# Fitting a nanobody to the ascorbate-specific PTS system EIIA component

A protein surface that mixes hydrophobic side chains, charged groups and exposed backbone sets a binder a chemical problem: it must cover the greasy parts without leaving polar groups cut off from both water and a partner. Here that surface belongs to the ascorbate-specific PTS system EIIA component, and the binder is a nanobody (VHH) of 126 residues.

Target sequence: MLTDWINENNLQLFTRVNDWRQAVALAVQPMIESGAVESRYLDAIYAMHEEIGPYYVLAEGIAMPHSRPEDGVIKTALSLMIITEGVSFGSPDNDPVYIVFALAAIDSHSHIEMIASLAKLFCEDDMINQLKKTTDKHKVLEIIRQF

Starting nanobody: EVQLLESGGGEVQPGGSLRLSCAASGFTLSDYLNSWYRQAPGKQREWVSTILTNGNTQYAESVKGRFTISRDNAKNTLYLQMSSLRAEDTAVYYCAAREFDTTLLGPFGRPYKVYWGQGTLVTVKP

The predicted pose of the binder on its target:
């Protein structure tokens, strides 16, 4: 269940952000504050994006910033951020991005259920369209509880 | 043998256009992420553009709106159409094919295998 990983403390709602760098920084910040990742985890995401492009923007309107477990992951964590005006990541087929799931995994095998829940959510166009427009944390939690 | 061979570089006036090609042999380009990189004199190599296995495209901010990446799967050839060229676009351009798992998390651990071309020089005259 996605609500095992997302609560009011790691859910953020914004109208607008400056650019993709700010979007990623804001999305990762709750994981840094909770001790789930070291600050260098953010640096690793930036470095990989600069090296190979926005590798984590693979679905329309959605970004999943992440790096490798050895890049400072202490424990598996997820955060969710909604940007109602969207932000460009340089991926024309998927931009603008409205929904950002920052992800940290302690290893490549744990938390298969979390990944399956995310995949189910991404297949539901109606739910994605509701999330893009949401300005209320309780509504977000109500939507993701279904997965 | 696996090879990537770039062509199409040359001299061009500011505002001009060039089309770079990268012919692959020994493997199927569409099974990999295909990218263009460039290296200007005295600078580090920088990422320019990627075409994903599903055909979706990505661009560095510096070339967005001016460059177009494409792939012809029948010819096993990657292209970069460059327009509105500027002096700062002067560089050796490299094509690359990178292993990448596009699942949600992808593989963790060691760097993916990357095949590199030899490069083709693009000079935008002052």
């Amino acid at each position: 269940m996605l609500t095992d990983w997302i609560n009011e403390n790691n859910l953020q709602l914004f109208t607008r952000v400056n650019d993709w760098r700010q979007a990623v920084a804001l999305a990762v910040q709750p994981m840094i504050e909770s001790g789930a990742v070291e600050s260098r985890y953010l640096d690793a995401i930036y470095a990989m994006h600069e090296e190979i492009g926005p590798y984590y923007v693979l679905a329309e309107g959605i970004a999943m910033p992440h790096s490798r477990p050895e890049d400072g992951v202490i424990k598996t964590a997820l955060s969710l951020m909604i940007i109602t005006e969207g932000v460009s990541f340089g991926s024309p087929d998927n931009d603008p991005v409205y929904i950002v799931f920052a992800l940290a995994a302690i290893d490549s095998h744990s938390h298969i259920e979390m990944i399956a829940s995310l995949a189910k959510l991404f297949c539901e166009d109606d739910m994605i369209n509701q999330l893009k427009k949401t300005t209320d944390k309780h509504k977000v939690l109500e939507i993701i509880r279904q997965f | 043998e696996v090879q990537l061979l770039e062509s199409g570089g040359g001299e061009v006036q500011p505002g001009g256009s060039l089309r770079l090609s990268c012919a692959a042999s020994g493997f199927t380009l569409s099974d990999y992420l295909n990218s263009w990189y460039r290296q200007a004199p005295g600078k580090q190599r920088e990422w320019v553009s990627t075409i994903l296995t599903n055909g979706n495209t990505q661009y560095a901010e510096s070339v967005k709106g001016r460059f177009t990446i494409s792939r012809d799967n029948a010819k096993n050839t990657l292209y970069l159409q460059m327009s509105s060229l500027r002096a700062e676009d002067t560089a050796v351009y490299y094509c690359a094919a990178r292993e990448f798992d596009t699942t949600l998390l992808g593989p963790f651990g060691r760097p993916y295998k990357v095949y590199w071309g030899q490069g083709t020089l693009v000079t935008v005259k002052p």

Every structure here is predicted, and every effect on binding is computed from those models rather than measured. Numbering runs sequentially along each chain and follows no antibody scheme. Each mutant is built on the baseline, the best design so far, and compared with it. The first baseline is the starting nanobody, which the predictions cannot place reliably on the target.

## T57I

Q: Binder T57, in CDR2, becomes isoleucine. What follows from trading a hydroxyl for more hydrocarbon?

A: The mutant ranks worse and is set aside. Isoleucine keeps the branched shape of threonine but cannot form side-chain hydrogen bonds. Neither design has a dependable position on the target, so the drop cannot be traced to a contact.

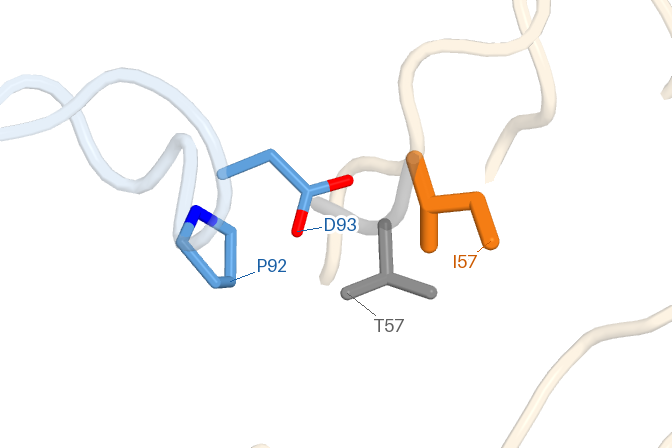
Binder mutation T57I beside target P92 and D93, with the old side chain in gray, the new one in orange and target residues in blue. In every panel, a dashed line is a polar contact in that particular model; the text follows the consensus of the predictions, so the two can differ.

## F108M

Q: In CDR3, the aromatic ring of binder F108 gives way to flexible methionine. How does the mutant compare?

A: It ranks about the same, so F108 stays. M108 rests against target S67 and R68, while the baseline is too uncertain to offer contacts for comparison. Evidently a mutant can show definite contacts without ranking any better.

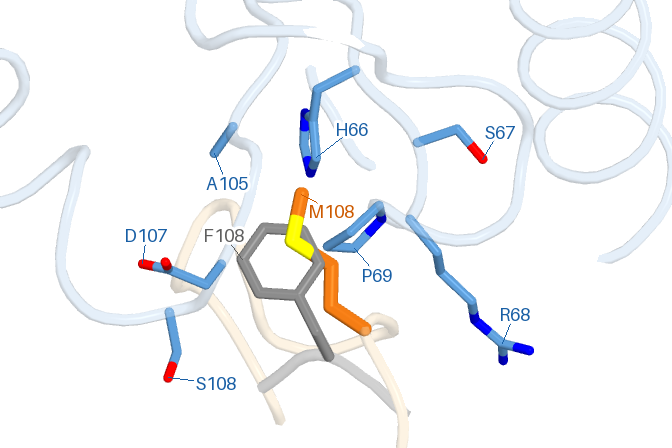
Binder mutation F108M, with target residues including H66, S67, R68 and P69.

## L104I

Q: What happens when binder L104, in CDR3, becomes its isomer isoleucine?

A: The ranking is essentially unchanged, and leucine is retained. I104 lies against target M64, A119 and F122, a hydrophobic group, whereas the original leucine has no trustworthy placement. The two side chains share their size and greasiness, which may explain why moving the branch matters little.

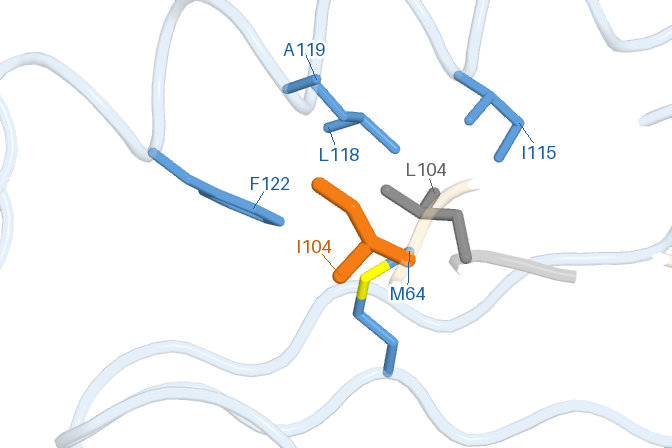
Binder mutation L104I among target M64, I115, L118, A119 and F122.

## Y59K

Q: Lysine replaces binder Y59 in CDR2. How does a flexible, positive side chain fare in place of an aromatic one?

A: This mutant ranks worse, leaving the baseline as it is. The loss of a flat packing surface or the added charge could be responsible, but neither complex is modelled firmly enough to tell.

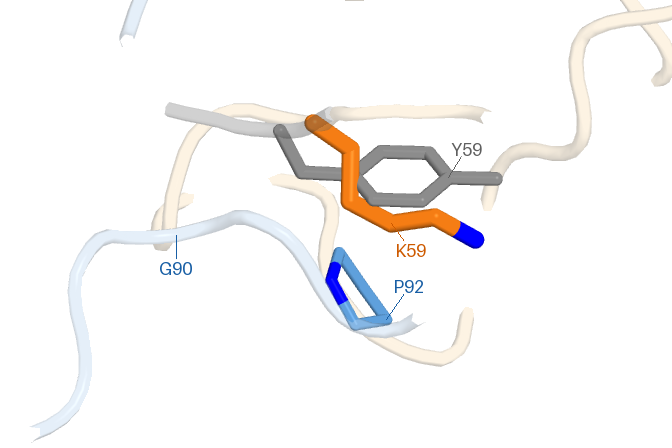
Binder mutation Y59K near target G90 and P92.

## T102L

Q: Binder T102, in CDR3, changes to the larger, nonpolar leucine. Where does this mutant rank?

A: It comes out roughly level with the baseline and is not carried forward. The binding geometry remains unresolved, and extra hydrophobic surface here brings no evident benefit.

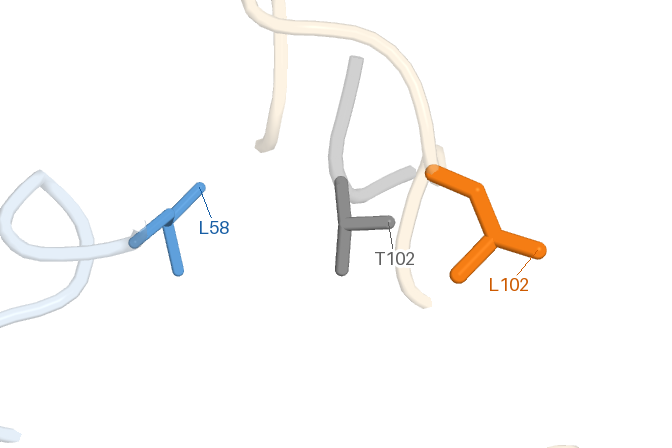
Binder mutation T102L with target L58.

## L52Y

Q: What is the effect of replacing binder L52, in CDR2, with tyrosine?

A: The design ranks worse, so leucine remains. Tyrosine is longer, carries a rigid ring and ends in a hydroxyl, any of which might be awkward here. That is an inference from chemistry alone, since neither design settles convincingly on the target.

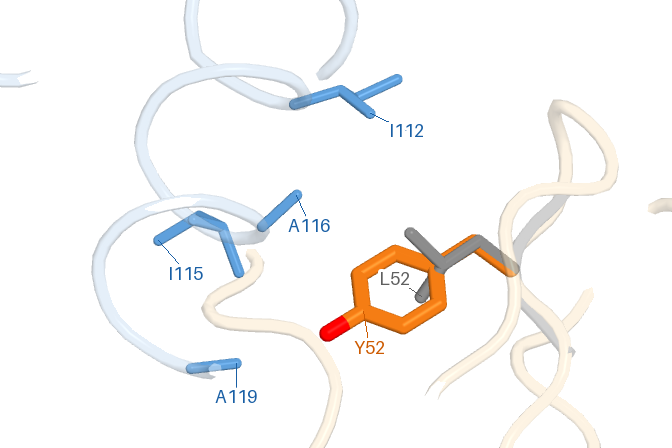
Binder mutation L52Y with target I112, I115, A116 and A119, the old binder superimposed on the new pose.

## T57Y

Q: Binder T57 in CDR2 now becomes tyrosine, which carries its hydroxyl on a large ring. How does that compare with threonine?

A: Tyrosine ranks worse, and T57 is kept. There are again no reliable contacts to explain the result. Both isoleucine and tyrosine are larger than threonine, so the position may prefer a small polar residue.

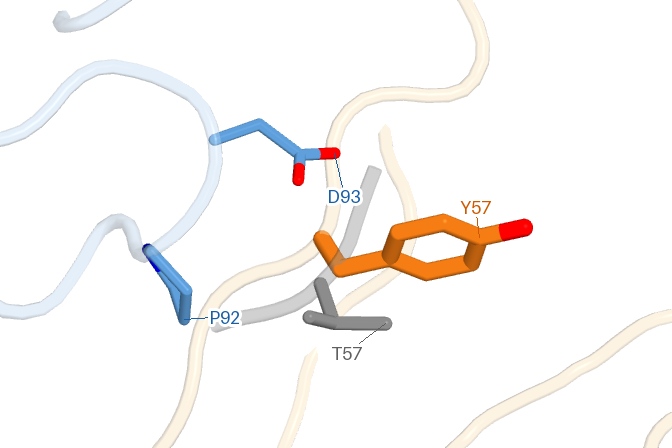
Binder mutation T57Y beside target P92 and D93.

## Y59P

Q: Proline takes the place of binder Y59 in CDR2. What does this do to the design?

A: It ranks worse and is dropped. Proline restricts the backbone and removes its amide hydrogen, although the uncertain models cannot show whether that matters. Lysine also fares worse here, so loss of the tyrosine ring is a plausible shared cause.

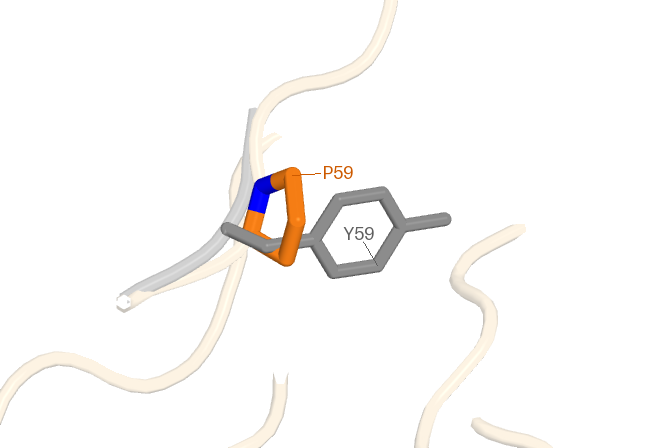
Binder mutation Y59P, with the old binder overlaid on the new pose and no target residue near enough to draw.

## T102R

Q: Binder T102 in CDR3 becomes arginine. How does the position respond to a long, positive side chain?

A: The ranking hardly moves, and threonine stays. Neither version gives a credible arrangement of the complex. With leucine and arginine both making little difference, the position appears tolerant, at least in this baseline.

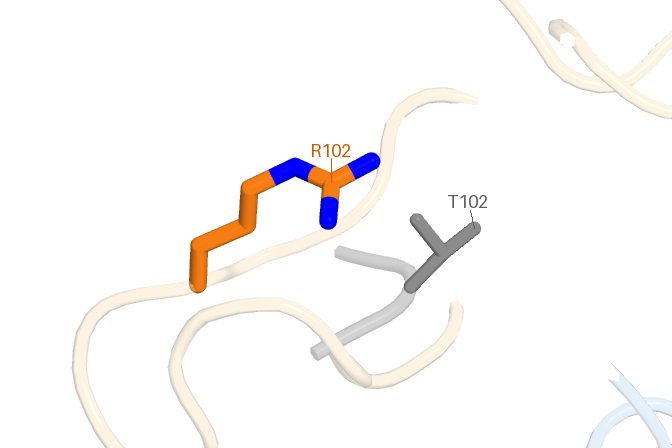
Binder mutation T102R, with the old binder aligned to the new pose and no target residue within drawing range.

## R98G

Q: Binder R98, near the start of CDR3, becomes glycine. What comes of removing the side chain?

A: The result ranks worse, so R98 is retained. Glycine takes away both a charge and a long packing surface, and it may loosen the base of the loop. Without a well-defined complex, these explanations cannot be separated.

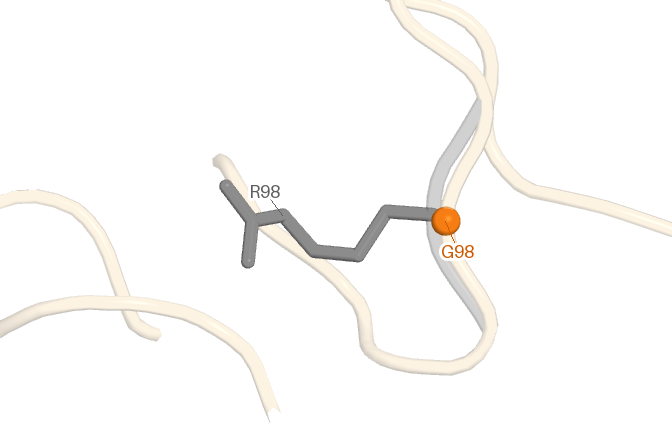
Binder mutation R98G, with the old binder superimposed on the new pose and no target residue close enough to show.

## R110E

Q: Glutamate replaces binder R110 in CDR3. What comes of reversing the charge?

A: The mutant ranks better and becomes the baseline. The nanobody now has a well-defined predicted position, yet E110 makes no consistent contact with the target, so no direct interaction explains the gain.

Longer-range electrostatics is one possibility. The target is acidic overall, but its R68 lies in the neighborhood and could disfavor another arginine. An effect on the shape of CDR3 is also possible.

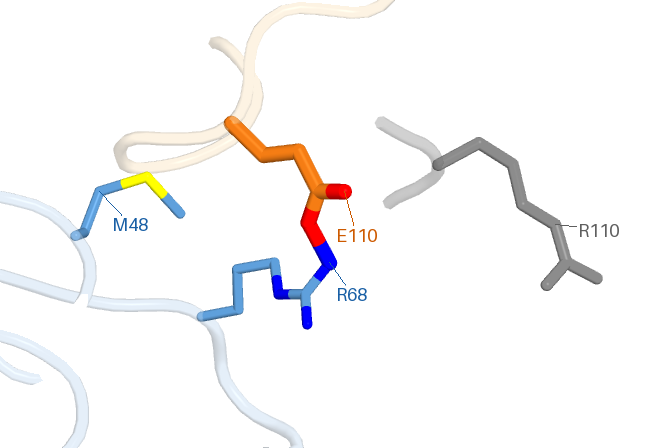
Binder mutation R110E with target M48 and R68, the old binder overlaid on the new pose.

## F108L and P111V

Q: With R110E in place, binder F108 becomes leucine and P111 becomes valine, both in CDR3. How does the pair fare?

A: It ranks about even with the baseline, and neither mutation is kept. F108 sits against target H66, S67 and R68, while the smaller L108 only grazes target S67, R68, P69 and H111. Binder position 111 has no lasting target contact as either proline or valine.

The lighter packing carries no clear penalty. The ring may be dispensable, or the two mutations may offset each other.

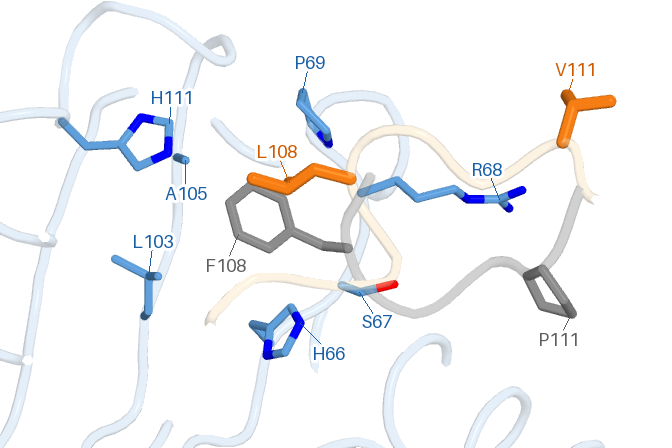
Binder mutations F108L and P111V, with target residues including H66, S67, R68, P69 and H111.

## T103E and P111D

Q: On the same baseline, binder T103 becomes glutamate and P111 becomes aspartate. How does CDR3 fare with these acidic residues?

A: This mutant ranks far better, and both mutations pass into the baseline. T103 has no regular partner on the target, whereas E103 leans on target I112, presumably through the hydrocarbon part of its side chain. D111, like the proline before it, makes no persistent contact.

The interface also shifts elsewhere. Binder L104 leaves target M64 and I115, meets target S108 and gains a hydrogen bond from its backbone to target H66. Binder T50 gains a hydrogen bond to the backbone of target I52. This suggests that CDR3 seats differently and satisfies polar groups better. Neither mutation is tested alone, so the credit belongs to the pair.

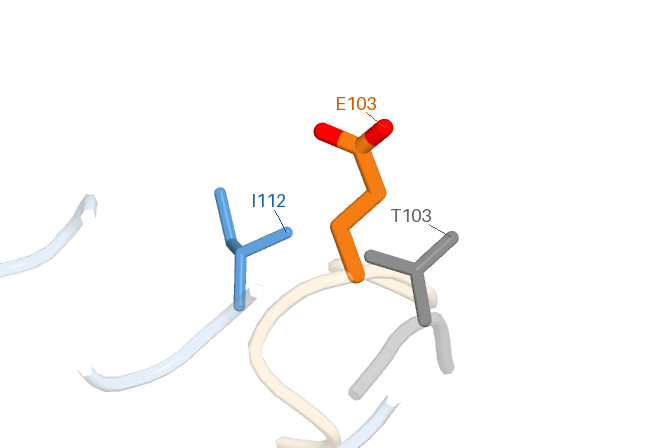
Binder mutation T103E beside target I112.

## L33W

Q: In CDR1, binder L33 becomes tryptophan. What does the largest side chain do here?

A: Tryptophan ranks better, and L33W joins R110E, T103E and P111D in the baseline. L33 only brushes target I52, but W33 nestles against target Y55 and L58. Its broad indole ring probably covers aromatic and aliphatic surface that leucine cannot reach.

The hydrogen bond from binder T50 to the backbone of target I52 disappears, as does a salt bridge between binder R98 and target E51. The new packing appears to outweigh these losses, perhaps because polar interactions must compete with water.

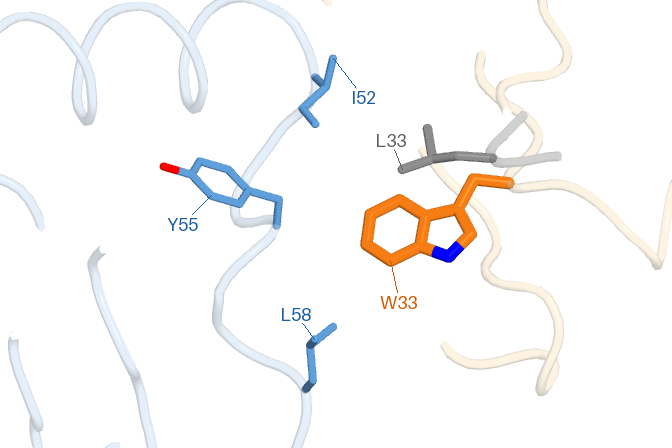
Binder mutation L33W with target I52, Y55 and L58.

## L52Y and N56D

Q: In CDR2, binder L52 becomes tyrosine and N56 becomes aspartate. How do they rank together?

A: The pair ranks far worse, and neither mutation is adopted. In the baseline, L52 makes glancing contact with target L58, and N56 rests on target D93. The mutant can no longer be placed with confidence.

Aspartate would put a negative charge beside target D93, making repulsion a reasonable suspect. However, L52Y alone ranks worse on the starting nanobody, and N56D is never isolated, so either or both could contribute.

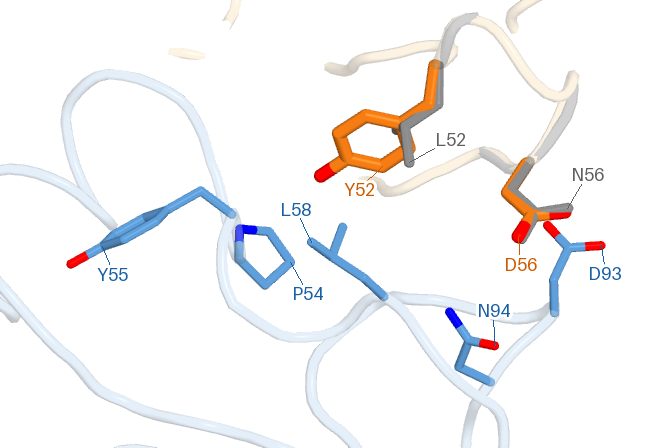
Binder mutations N56D and L52Y with target P54, Y55, L58, D93 and N94, the mutant superimposed on the earlier design's pose.

## R110E, T103E, P111D and L33W together

The best design in the series carries these four mutations. It ranks far better than the starting nanobody, and its interface is predicted with confidence.

Final nanobody: EVQLLESGGGEVQPGGSLRLSCAASGFTLSDYWNSWYRQAPGKQREWVSTILTNGNTQYAESVKGRFTISRDNAKNTLYLQMSSLRAEDTAVYYCAAREFDTELLGPFGEDYKVYWGQGTLVTVKP

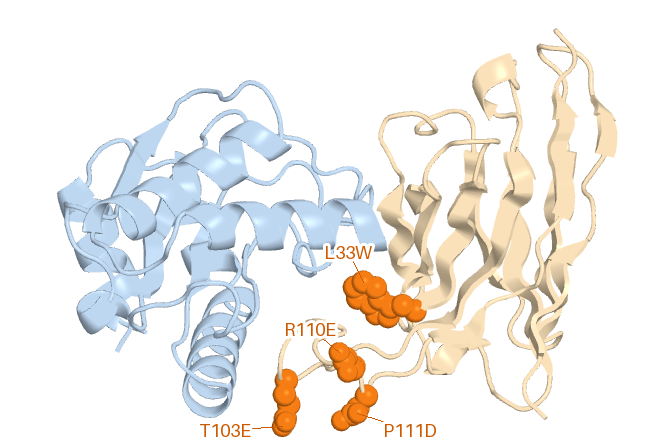
The whole final complex, with the target in pale blue, the binder in pale orange and the side chains that differ from the start as orange spheres.

## What this target wants from a binder

The predictions favor hydrophobic cover from CDR1 and CDR3. A large aromatic residue at binder position 33 suits target Y55 and L58. Binder F100 and L105 also meet target L58, and L105 reaches target I115. Binder P107 covers target M48 and I52, while binder F108 lies against target M48, Y55, H66 and R68. Binder E103 and L104 contact target I112. In earlier baselines, positions 104 and 108 accept other hydrophobic side chains without improvement.

The modelled hydrogen bonds rely on backbone groups. The backbones of binder L104 and L105 bond to target H66, and that of L104 also bonds to target H111. In the framework, binder Y37 and W47 offer aromatic side chains that bond to the backbones of target E51 and I52, respectively. In CDR2, binder Q58 bonds to the backbone of target P54, and the backbones of binder T57 and Y59 engage target D93 and G90, respectively.

The predictions also favor acidic residues in CDR3, namely E110 and the E103 and D111 pair, although E110 and D111 have no steady target partner. They disfavor larger side chains at binder position 57, lysine or proline at 59, glycine in place of R98 (which rests on target I52), and tyrosine at 52, whether alone or combined with aspartate at 56.